# Fitting an antibody Fv to a bacterial cupin

An isoleucine in a surface loop stood out as a hydrophobic foothold in a site rich in charged and polar residues. It belonged to the target, a bacterial cupin type-2 domain-containing protein, and the binder was an antibody Fv. Every structure and outcome below was computed rather than measured, so each statement about binding is a prediction drawn from a modeled interface.

Target sequence: MKVLTLADFQQFSSEKMKKNNLFQTPRFFCDIYCFEPGQEQKGHIHGEQDKVYIVLEGEGTFQVGSEKQVLRPGQGTMAPAGDEHGVKNHTQQRLKVLVFVAPNQA

Starting design: VH: QVQLQESGPGLVKPSQTLSLTCSFSGFPLTDGDDYIGWIRQPSGKGLEWLAHINDQDRKRYNPSLKSRLTISKDTSKNQVSLKITSVTAADTAVYFCARIGEYYGRLRDWGQGTLVTVSS VL: DIQMTQSTSSLSASVGDRVTITCRASQDIRKFVSWYQQKPGKAVKLLIYYSKKLQSGVPSRFSGSGSGTDYTLTISSLQQEDFATYFCLQNYVYPYTFGQGTKLEIK

The two are predicted to dock like this:
């Protein structure tokens, strides 16, 4: 049984947002995305993959399709395959987001 | 300046393993953002996507070739390698590596390609 | 797998012509199409991605359009250096698949 402590996977970078991998199999991967103030993952689309976002700390602006919403700790959303999605830390505090993506490999 | 360069054996005998290396510079392969992919083109034919990998070992293979392909990376050397087992004449092609960008999955930078001939 | 079809394999044109190259997907690919230029002995060059976005450093005479299953690449005024083979690629679903190519030749 692989056990991890989330605090060990919460690295930030001053240059851009940081993706910290927690778990990975051919069927899915699970990351923590870490954003300093003002950092973002710009809108992009994956044709086959669903992506789930769950806010762990801070708050950010999330895009799914043509909609944007501010999410806070304990809130989440999902970008279905084919929908454009992105995240911006519009605040002056750090943002941490748990991310699941499936499938990982075909 | 962004550069990708393929290297390979030139000539491989049938049933052997073909090994290719992509050496790249001018951009980092970090944080799972970009992938390095392999594409091939047999003489006078279309392009075929083979596999891609990022710095976090997230991999995809063309299902039609998956049993014969292995993609791997050495990020300390800025290199990505592809192995193709049990080659036949059908594997004779120009082999390209390419940078696959995070945004929209575009093949934004390509190497010049290396010819591999499978012959007795 | 998604089949990408370029119905014209070869096209003759003159410098200054407006040229349109088409690509059809076997199913909706939600604009996940990109266009590439290939010349013998040279690295393949990305022109257009996400149906109509122009890659940095590509001349503005290149443009793309389309949605759903039908996509086009347009060269508004053909230059000598534009004689090449052009491929479309879908990257909506794996495996990524290319069109067969359209060779653009001097008339």
């Amino acid at each position: 049984m692989k056990v991890l402590t989330l605090a060990d996977f919460q690295q930030f970078s001053s240059e851009k947002m940081k993706k910290n991998n927690l778990f990975q199999t051919p069927r899915f991967f699970c990351d923590i995305y870490c954003f300093e103030p003002g950092q973002e993952q710009k809108g992009h689309i994956h044709g086959e993959q669903d992506k789930v976002y769950i806010v762990l700390e801070g708050e950010g602006t999330f895009q799914v399709g043509s909609e944007k919403q501010v999410l806070r700790p304990g809130q989440g959303t999902m970008a279905p395959a084919g929908d454009e999605h992105g995240v911006k830390n519009h605040t002056q505090q750090r943002l941490k987001v748990l991310v699941f993506v499936a499938p990982n490999q075909a | 300046q962004v550069q990708l360069q393929e290297s390979g054996p030139g000539l491989v005998k049938p049933s052997q393993t073909l090994s290719l290396t992509c050496s790249f510079s001018g951009f980092p392969l970090t944080d799972g953002d970009d992938y390095i992919g392999w594409i091939r083109q047999p003489s006078g034919k279309g392009l075929e996507w083979l596999a891609h990998i990022n710095d976090q070992d997230r991999k995809r293979y063309n299902p039609s070739l998956k049993s014969r392909l292995t993609i791997s990376k050495d990020t300390s050397k800025n290199q990505v390698s592809l192995k193709i087992t049990s080659v036949t004449a059908a594997d004779t092609a120009v082999y390209f590596c390419a940078r696959i960008g995070e945004y929209y999955g575009r093949l934004r930078d390509w190497g010049q390609g290396t010819l591999v001939t499978v012959s007795s | 797998d998604i089949q990408m079809t370029q119905s014209t394999s070869s096209l003759s044109a003159s410098v200054g012509d407006r040229v349109t190259i088409t690509c059809r997907a076997s199913q909706d690919i939600r604009k996940f199409v990109s266009w590439y230029q290939q010349k013998p002995g040279k690295a393949v060059k990305l022109l257009i991605y996400y149906s109509k976005k122009l890659q940095s450093g590509v001349p503005s005479r290149f443009s793309g359009s389309g949605s759903g299953t039908d996509y086009t690449l347009t060269i508004s005024s053909l230059q000598q250096e534009d004689f090449a083979t052009y491929f479309c690629l879908q990257n909506y679903v794996y495996p990524y698949t290319f069109g067969q190519g359209t060779k653009l030749e001097i008339k």

Residues were numbered sequentially along each chain, not by an antibody convention. In the starting model, acidic residues of CDR-H1 faced target K16, K18 and K19, while CDR-H2 reached target Q24, F29, D31 and the C-terminal tail. CDR-H3 lay near target Q41, K42 and E84, and the VL loops covered the isoleucine, target I45, along with G47 and E48. This Fv was the first working design, the reference that a variant replaced only by ranking better.

## Round 1: VH R58->F/Y104->F

VH R58->F/Y104->F was predicted to be neutral and was not kept. In CDR-H2, R58 had rested against target F29 and formed a salt bridge with target D31, whereas phenylalanine lay against target Q24, T25, N104 and Q105. In CDR-H3, removing the hydroxyl of Y104 traded a hydrogen bond to target E84 for packing against H44 and I45. The new packing may have offset the lost polar contacts.

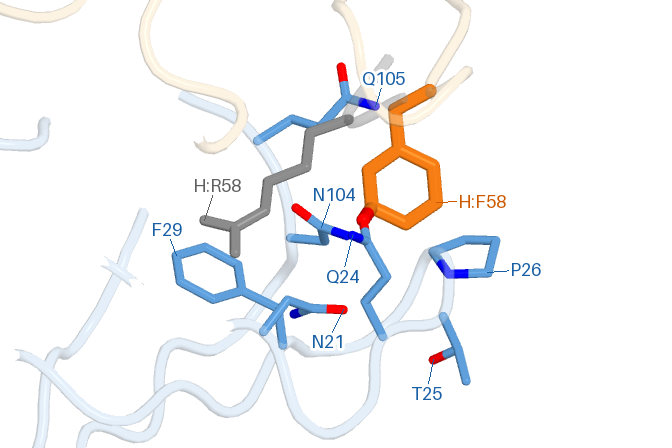
VH R58->F, with the old side chain in gray, the new one in orange, and target residues including Q24, F29 and N104 in blue. Only one of the repeated predictions is pictured each time, with dashes for its possible hydrogen bonds; the text counts only contacts that most of the models share.

## Round 2: VH T30->P/D57->P

The double mutation VH T30->P/D57->P ranked worse. T30 in CDR-H1 had only grazed target K16, as D57 in CDR-H2 had grazed target Q24. The variant could not be placed reliably on the target. Proline restricts the backbone and lacks an amide hydrogen, so either mutation might have distorted its loop.

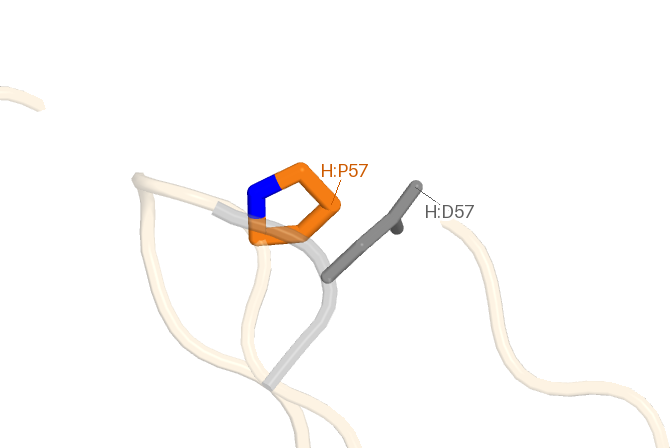
VH D57->P, with no target residue near enough to be drawn.

## Round 3: VH D33->T/Y104->P

VH D33->T/Y104->P left the ranking about where it was. D33 in CDR-H1 had formed salt bridges with target K16 and K19, while threonine hydrogen-bonded to and packed against K16 alone. P104 lost the bond to target E84 and found no lasting partner, although VH Y103 took over from VH E102 in bonding to target Q41. Neither original side chain appeared indispensable, but both stayed in the working design.

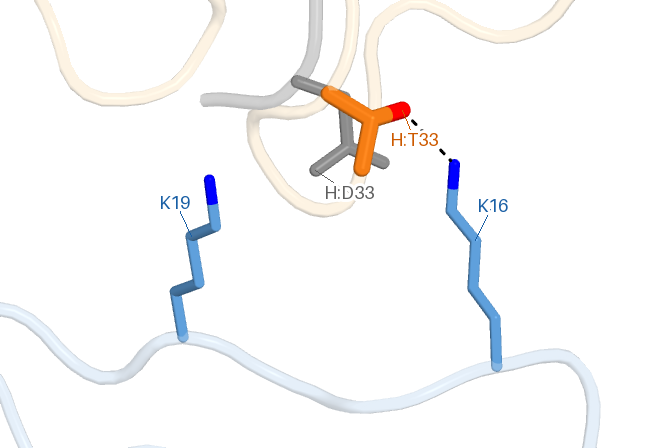
VH D33->T beside target K16 and K19.

## Round 4: VH E102->M/Y103->L

VH E102->M/Y103->L was predicted to be strongly deleterious. In CDR-H3, E102 had paired with target K19 and hydrogen-bonded to Q41, and Y103 had leaned on target K42. No trustworthy pose emerged for the variant. Making both neighbors hydrophobic may have suited this polar patch poorly, but their effects could not be separated.

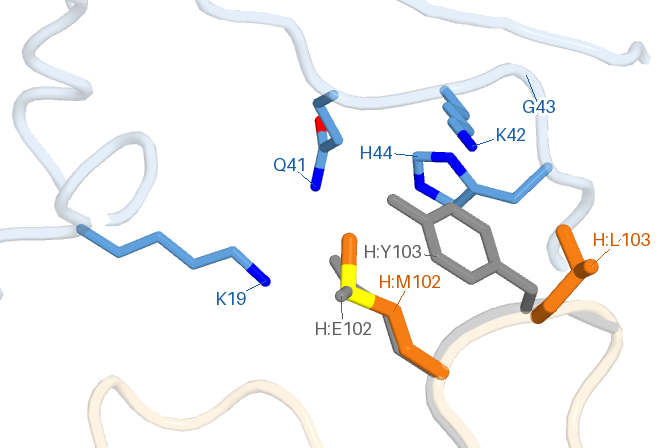
VH E102->M/Y103->L, laid onto the earlier design's pose, near target K19, Q41 and K42.

## Round 5: VH D31->E/Y103->Q

With VH D31->E/Y103->Q, the prediction was neutral and the working design stood. Glutamate preserved the CDR-H1 salt bridge to target K18, and its longer side chain also reached target K16. Q103 lay against target K42 as the tyrosine had, suggesting that this contact did not require a ring.

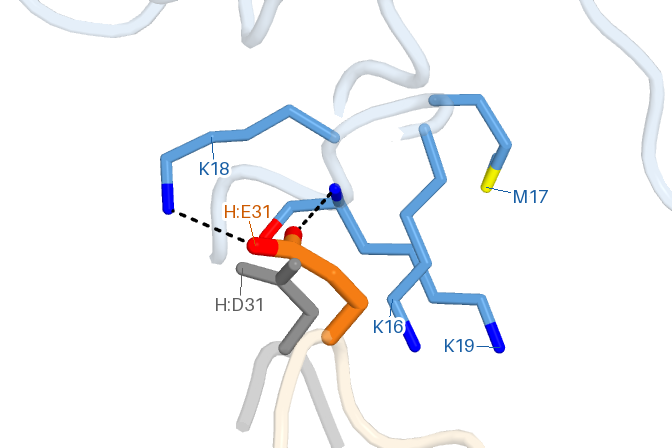
VH D31->E alongside target K16, M17, K18 and K19.

## Round 6: VL F32->L

VL F32->L was predicted to be beneficial, and the variant became the working design. Both side chains at this CDR-L1 position packed against target I45. Elsewhere, VL R30 lost its salt bridge to target D83, and VL Y94 its packing against target E48, so the contacts alone did not explain the gain. A smaller, branched leucine may simply have fitted the isoleucine better than a flat ring did.

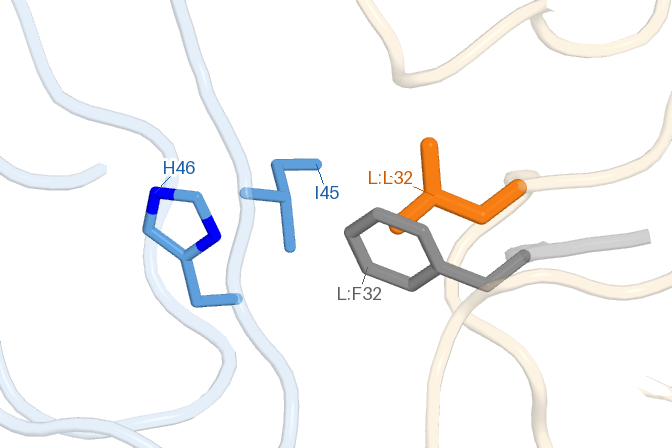
VL F32->L next to target I45 and H46.

## Round 7: VH T30->D

VH T30->D ranked level with the new working design and was set aside. A glancing contact with target K16 became a salt bridge. Exposed ion pairs often contribute little because water already solvates both charges well, which may have been the case here.

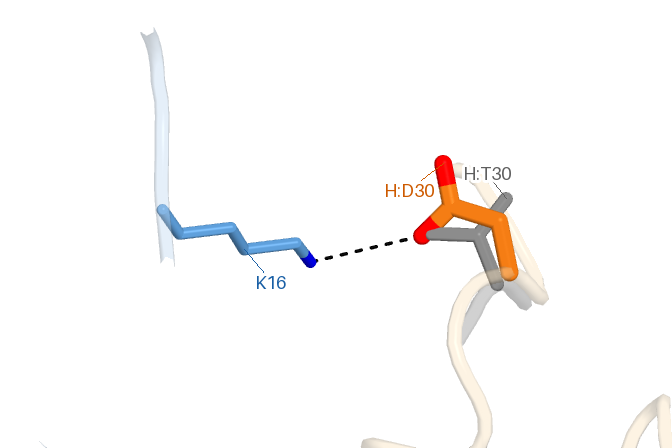
VH T30->D and target K16.

## Round 8: VH Y104->S

The single mutation VH Y104->S was predicted to be neutral. Serine gave up the hydrogen bond to target E84 and made no persistent contact of its own. Packing also disappeared between VH Y103 and target K42, and between VL Y50 and target I45. The tyrosine was retained, but its net contribution seemed small.

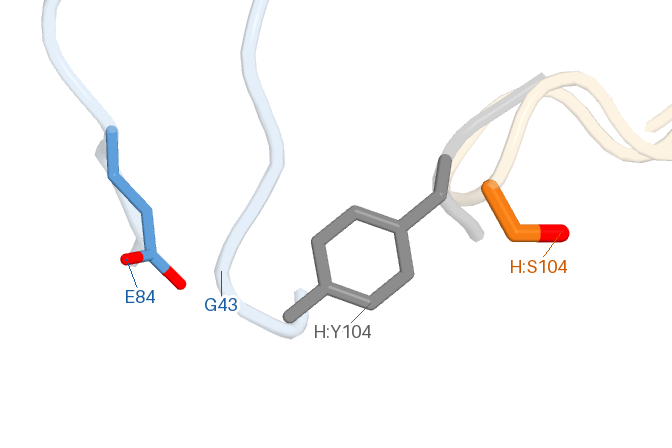
VH Y104->S near target G43 and E84.

## Round 9: VH E102->M/Y104->H

VH E102->M/Y104->H ranked neither better nor worse. Methionine replaced the salt bridge to target K19 with packing against K19, Q41 and H44, while histidine lost the bond to target E84 and merely brushed G43. Since M102 was tolerated here, the large drop in round 4 probably arose from VH Y103->L or from that particular combination.

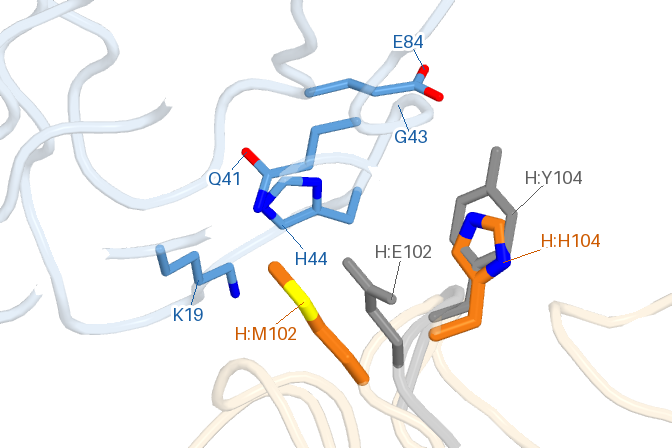
VH E102->M/Y104->H among target K19, Q41, G43, H44 and E84.

## Round 10: VH R58->N/Y103->F

VH R58->N/Y103->F was predicted to be deleterious. In the working design, R58 engaged target Q24, F29 and D31, but the short, uncharged asparagine only hydrogen-bonded to target N104. The backbone of nearby VH Q56 also lost its bond to target Q24, and F103 shifted from target K42 to Q41 and H44. Weakened CDR-H2 contacts were a plausible cause, although the change at VH position 103 could have contributed.

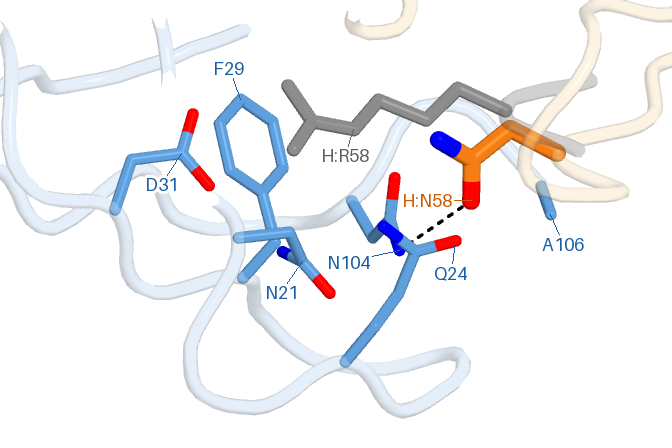
VH R58->N with target residues including Q24, F29, D31 and N104.

## Round 11: VH T30->G/R58->Y

The variant VH T30->G/R58->Y ranked worse. Glycine lost the faint contact with target K16. Tyrosine still packed against target Q24 and F29, but offered hydrogen bonds to N21 and D31 in place of the salt bridge, and VH D31 came close to the like-charged target E15. Losing the arginine's charge was probably not the whole explanation, given the neutral result with F58 in round 1. Glycine may also have loosened CDR-H1.

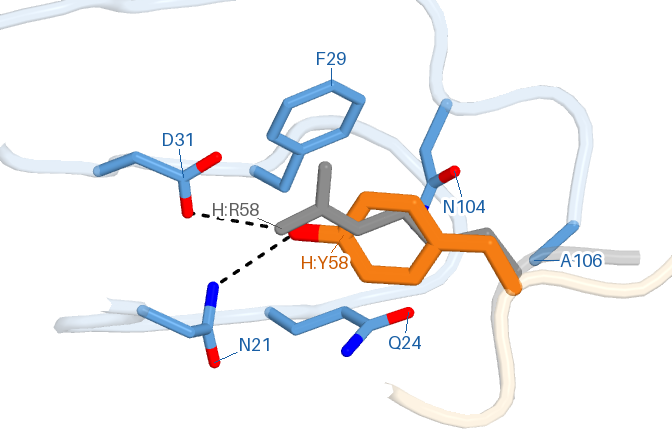
VH R58->Y with target residues including N21, Q24, F29 and D31.

## Round 12: VH G32->R

On its own, VH G32->R was predicted to be deleterious. The glycine had skimmed target K19, and arginine only skimmed target K16, while VH Y103 gained a hydrogen bond to the backbone of target K42. These contacts did not account for the decline. A positive charge may have been unwelcome beside the target's lysines, or CDR-H1 may have needed glycine's backbone freedom.

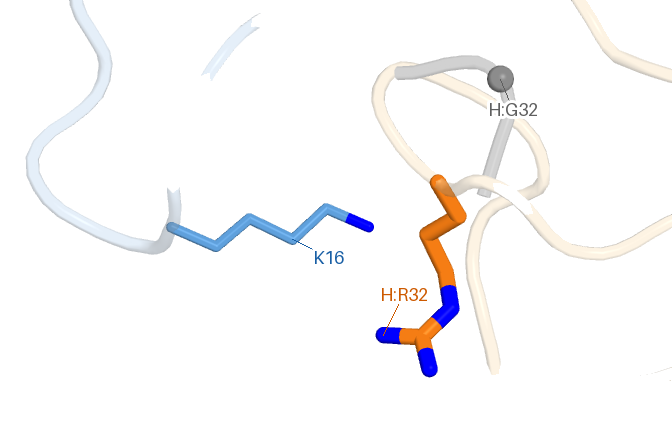
VH G32->R near target K16, with the old binder laid onto the new pose.

## Round 13: VL Y92->K/V93->K

VL Y92->K/V93->K made little difference to the ranking. In CDR-L3, Y92 had covered target I45, G47 and G82 and shared a main-chain hydrogen bond with G47. K92 lost the packing but still bonded to the G47 backbone, and K93 stayed against target E48. New contacts from VH D31 to target K19 and from VH R58 to target N104 may have compensated.

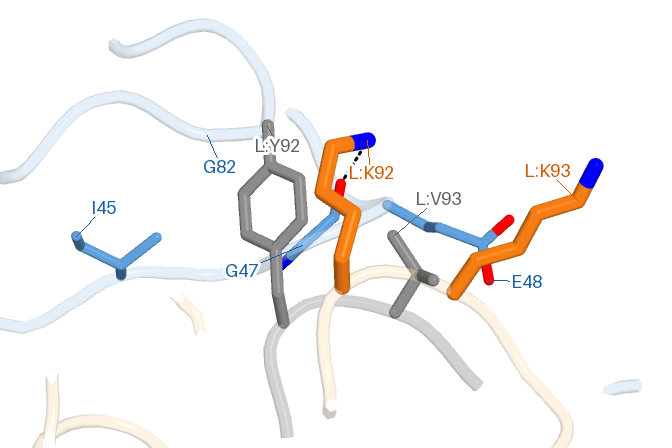
VL Y92->K/V93->K beside target I45, G47, E48 and G82.

## Round 14: VH Y104->K / VL R30->P

Combining VH Y104->K / VL R30->P gave a design that ranked worse. K104 turned the hydrogen bond with target E84 into a salt bridge. In CDR-L1, R30 had bonded to the backbone of target G82, whereas proline made only marginal contact with target I45. Because VH position 104 had accepted several other residues, the proline was the likelier cause, though it was not tested alone.

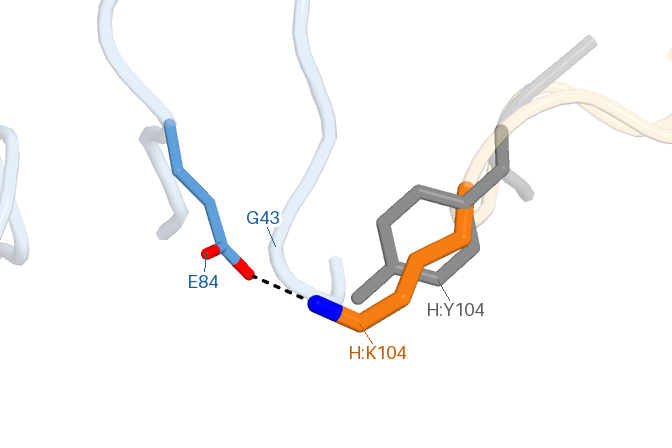
VH Y104->K with target G43 and E84.

## Round 15: VL L32->V

VL L32->V was predicted to be neutral, so leucine remained. Valine, shorter by one carbon, still sat against target I45. Together with round 6, this suggested a preference for a compact aliphatic side chain, with some latitude in length.

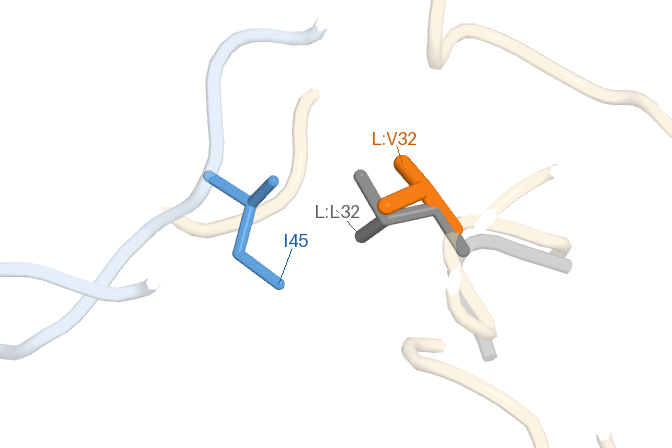
VL L32->V beside target I45.

## Round 16: VH D31->F/Y103->D

VH D31->F/Y103->D ranked better, and both mutations entered the working design. Phenylalanine gave up the salt bridge to target K18, spread across target S13, E15 and K16, and made a main-chain hydrogen bond with K19. D103 exchanged the packing against target K42 for slight contact with K42, G43 and H44. Nearby, VH E102 gained packing against target Q41, and VH D33 lost its salt bridge to target K19.

The broad contact of F31 offered one explanation, since even charged side chains have hydrocarbon stems on which a ring can lie. The negative charge of D103 may also have suited the surroundings of target K42. Neither mutation was isolated, so the credit belonged to the pair.

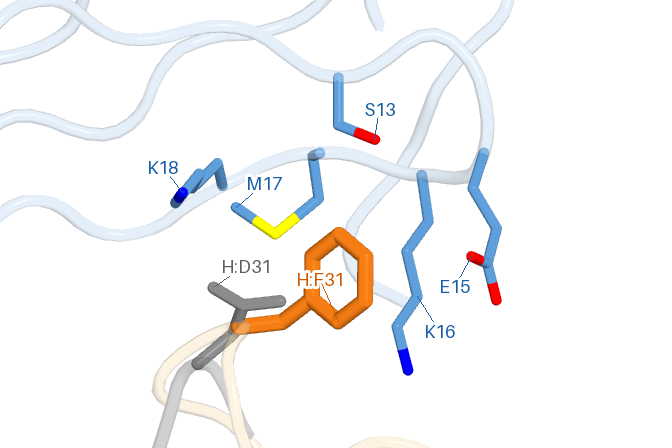
VH D31->F alongside target S13, E15, K16, M17 and K18.

## Round 17: VL V93->K

The prediction for VL V93->K was neutral, and valine was kept. Lysine lay against target G47 and E48 just as valine had. It formed no salt bridge with E48, so it probably served mainly as another packing surface.

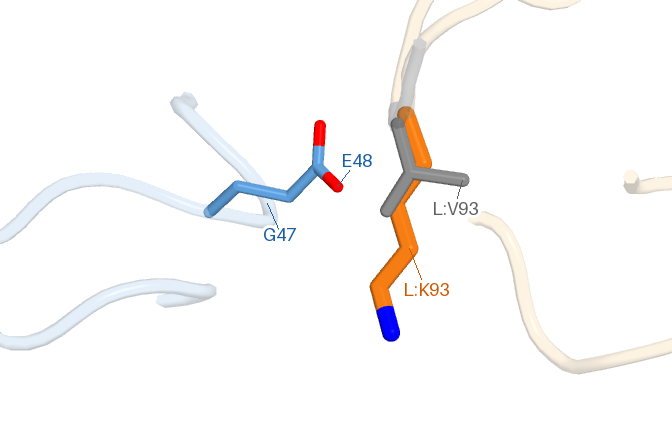
VL V93->K next to target G47 and E48.

## Round 18: VH K59->I/G105->E

VH K59->I/G105->E ranked about the same as the working design and was not adopted. Either residue at VH position 59 scarcely reached target Q105, and E105 only brushed target H46 where glycine had made no lasting contact. Target H44 gained contacts with VH E102 but lost its packing with VH Y104, an exchange that may have balanced out.

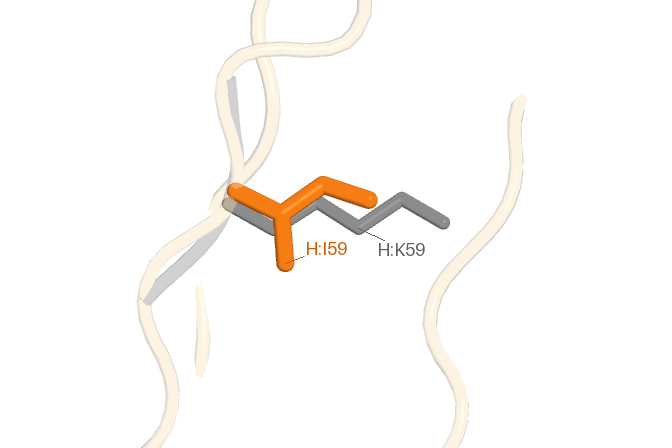
VH K59->I, with no target residue close enough to appear.

## The final design

The best design was the one from round 16, carrying VH D31->F/Y103->D and VL F32->L. It ranked far better than the starting Fv, and its interface was predicted with moderate confidence.

Final sequences: VH: QVQLQESGPGLVKPSQTLSLTCSFSGFPLTFGDDYIGWIRQPSGKGLEWLAHINDQDRKRYNPSLKSRLTISKDTSKNQVSLKITSVTAADTAVYFCARIGEDYGRLRDWGQGTLVTVSS VL: DIQMTQSTSSLSASVGDRVTITCRASQDIRKLVSWYQQKPGKAVKLLIYYSKKLQSGVPSRFSGSGSGTDYTLTISSLQQEDFATYFCLQNYVYPYTFGQGTKLEIK

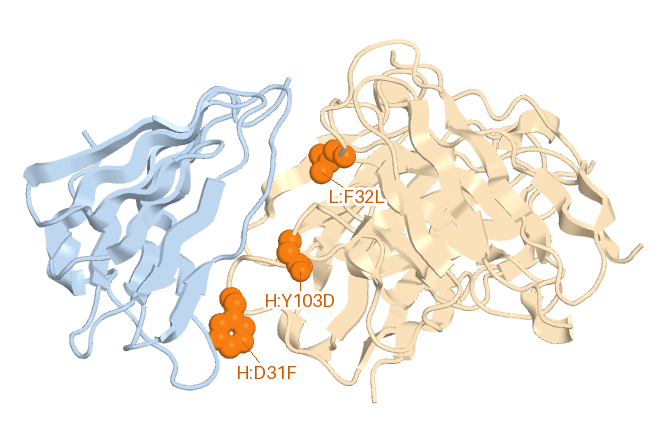
The whole final complex, with the target in pale blue, the binder in pale orange, and the side chains that differ from the start as orange spheres.

## What this target wanted from a binder

The predictions favored a compact aliphatic residue, leucine or valine, at VL position 32 against target I45. Around it, VL Y50 and Y92 also covered the isoleucine, while the backbones of VL Y92 and Y94 bonded to target G47 and E48. In VH, they favored an aromatic F31 across target S13, E15 and K16, together with a small, acidic D103 near target K42.

VH R58 supplied both packing against target F29 and a charge partner for target D31, and no variant replacing it ranked better. Acidic VH D33 and E102 met target K16 and K19, although threonine and methionine, respectively, were tolerated in paired mutations. VH position 104 and VL position 93 were permissive, and an extra salt bridge from VH position 30 brought no predicted gain.

The predictions argued against arginine in place of VH G32 and, most strongly, against VH E102->M/Y103->L. They also disfavored the pairs that put proline at VH positions 30 and 57 or VL position 30, or asparagine or tyrosine at VH position 58, though individual blame remained uncertain. Overall, they appeared to favor well-fitted packing and preserved loop shapes over additional ion pairs.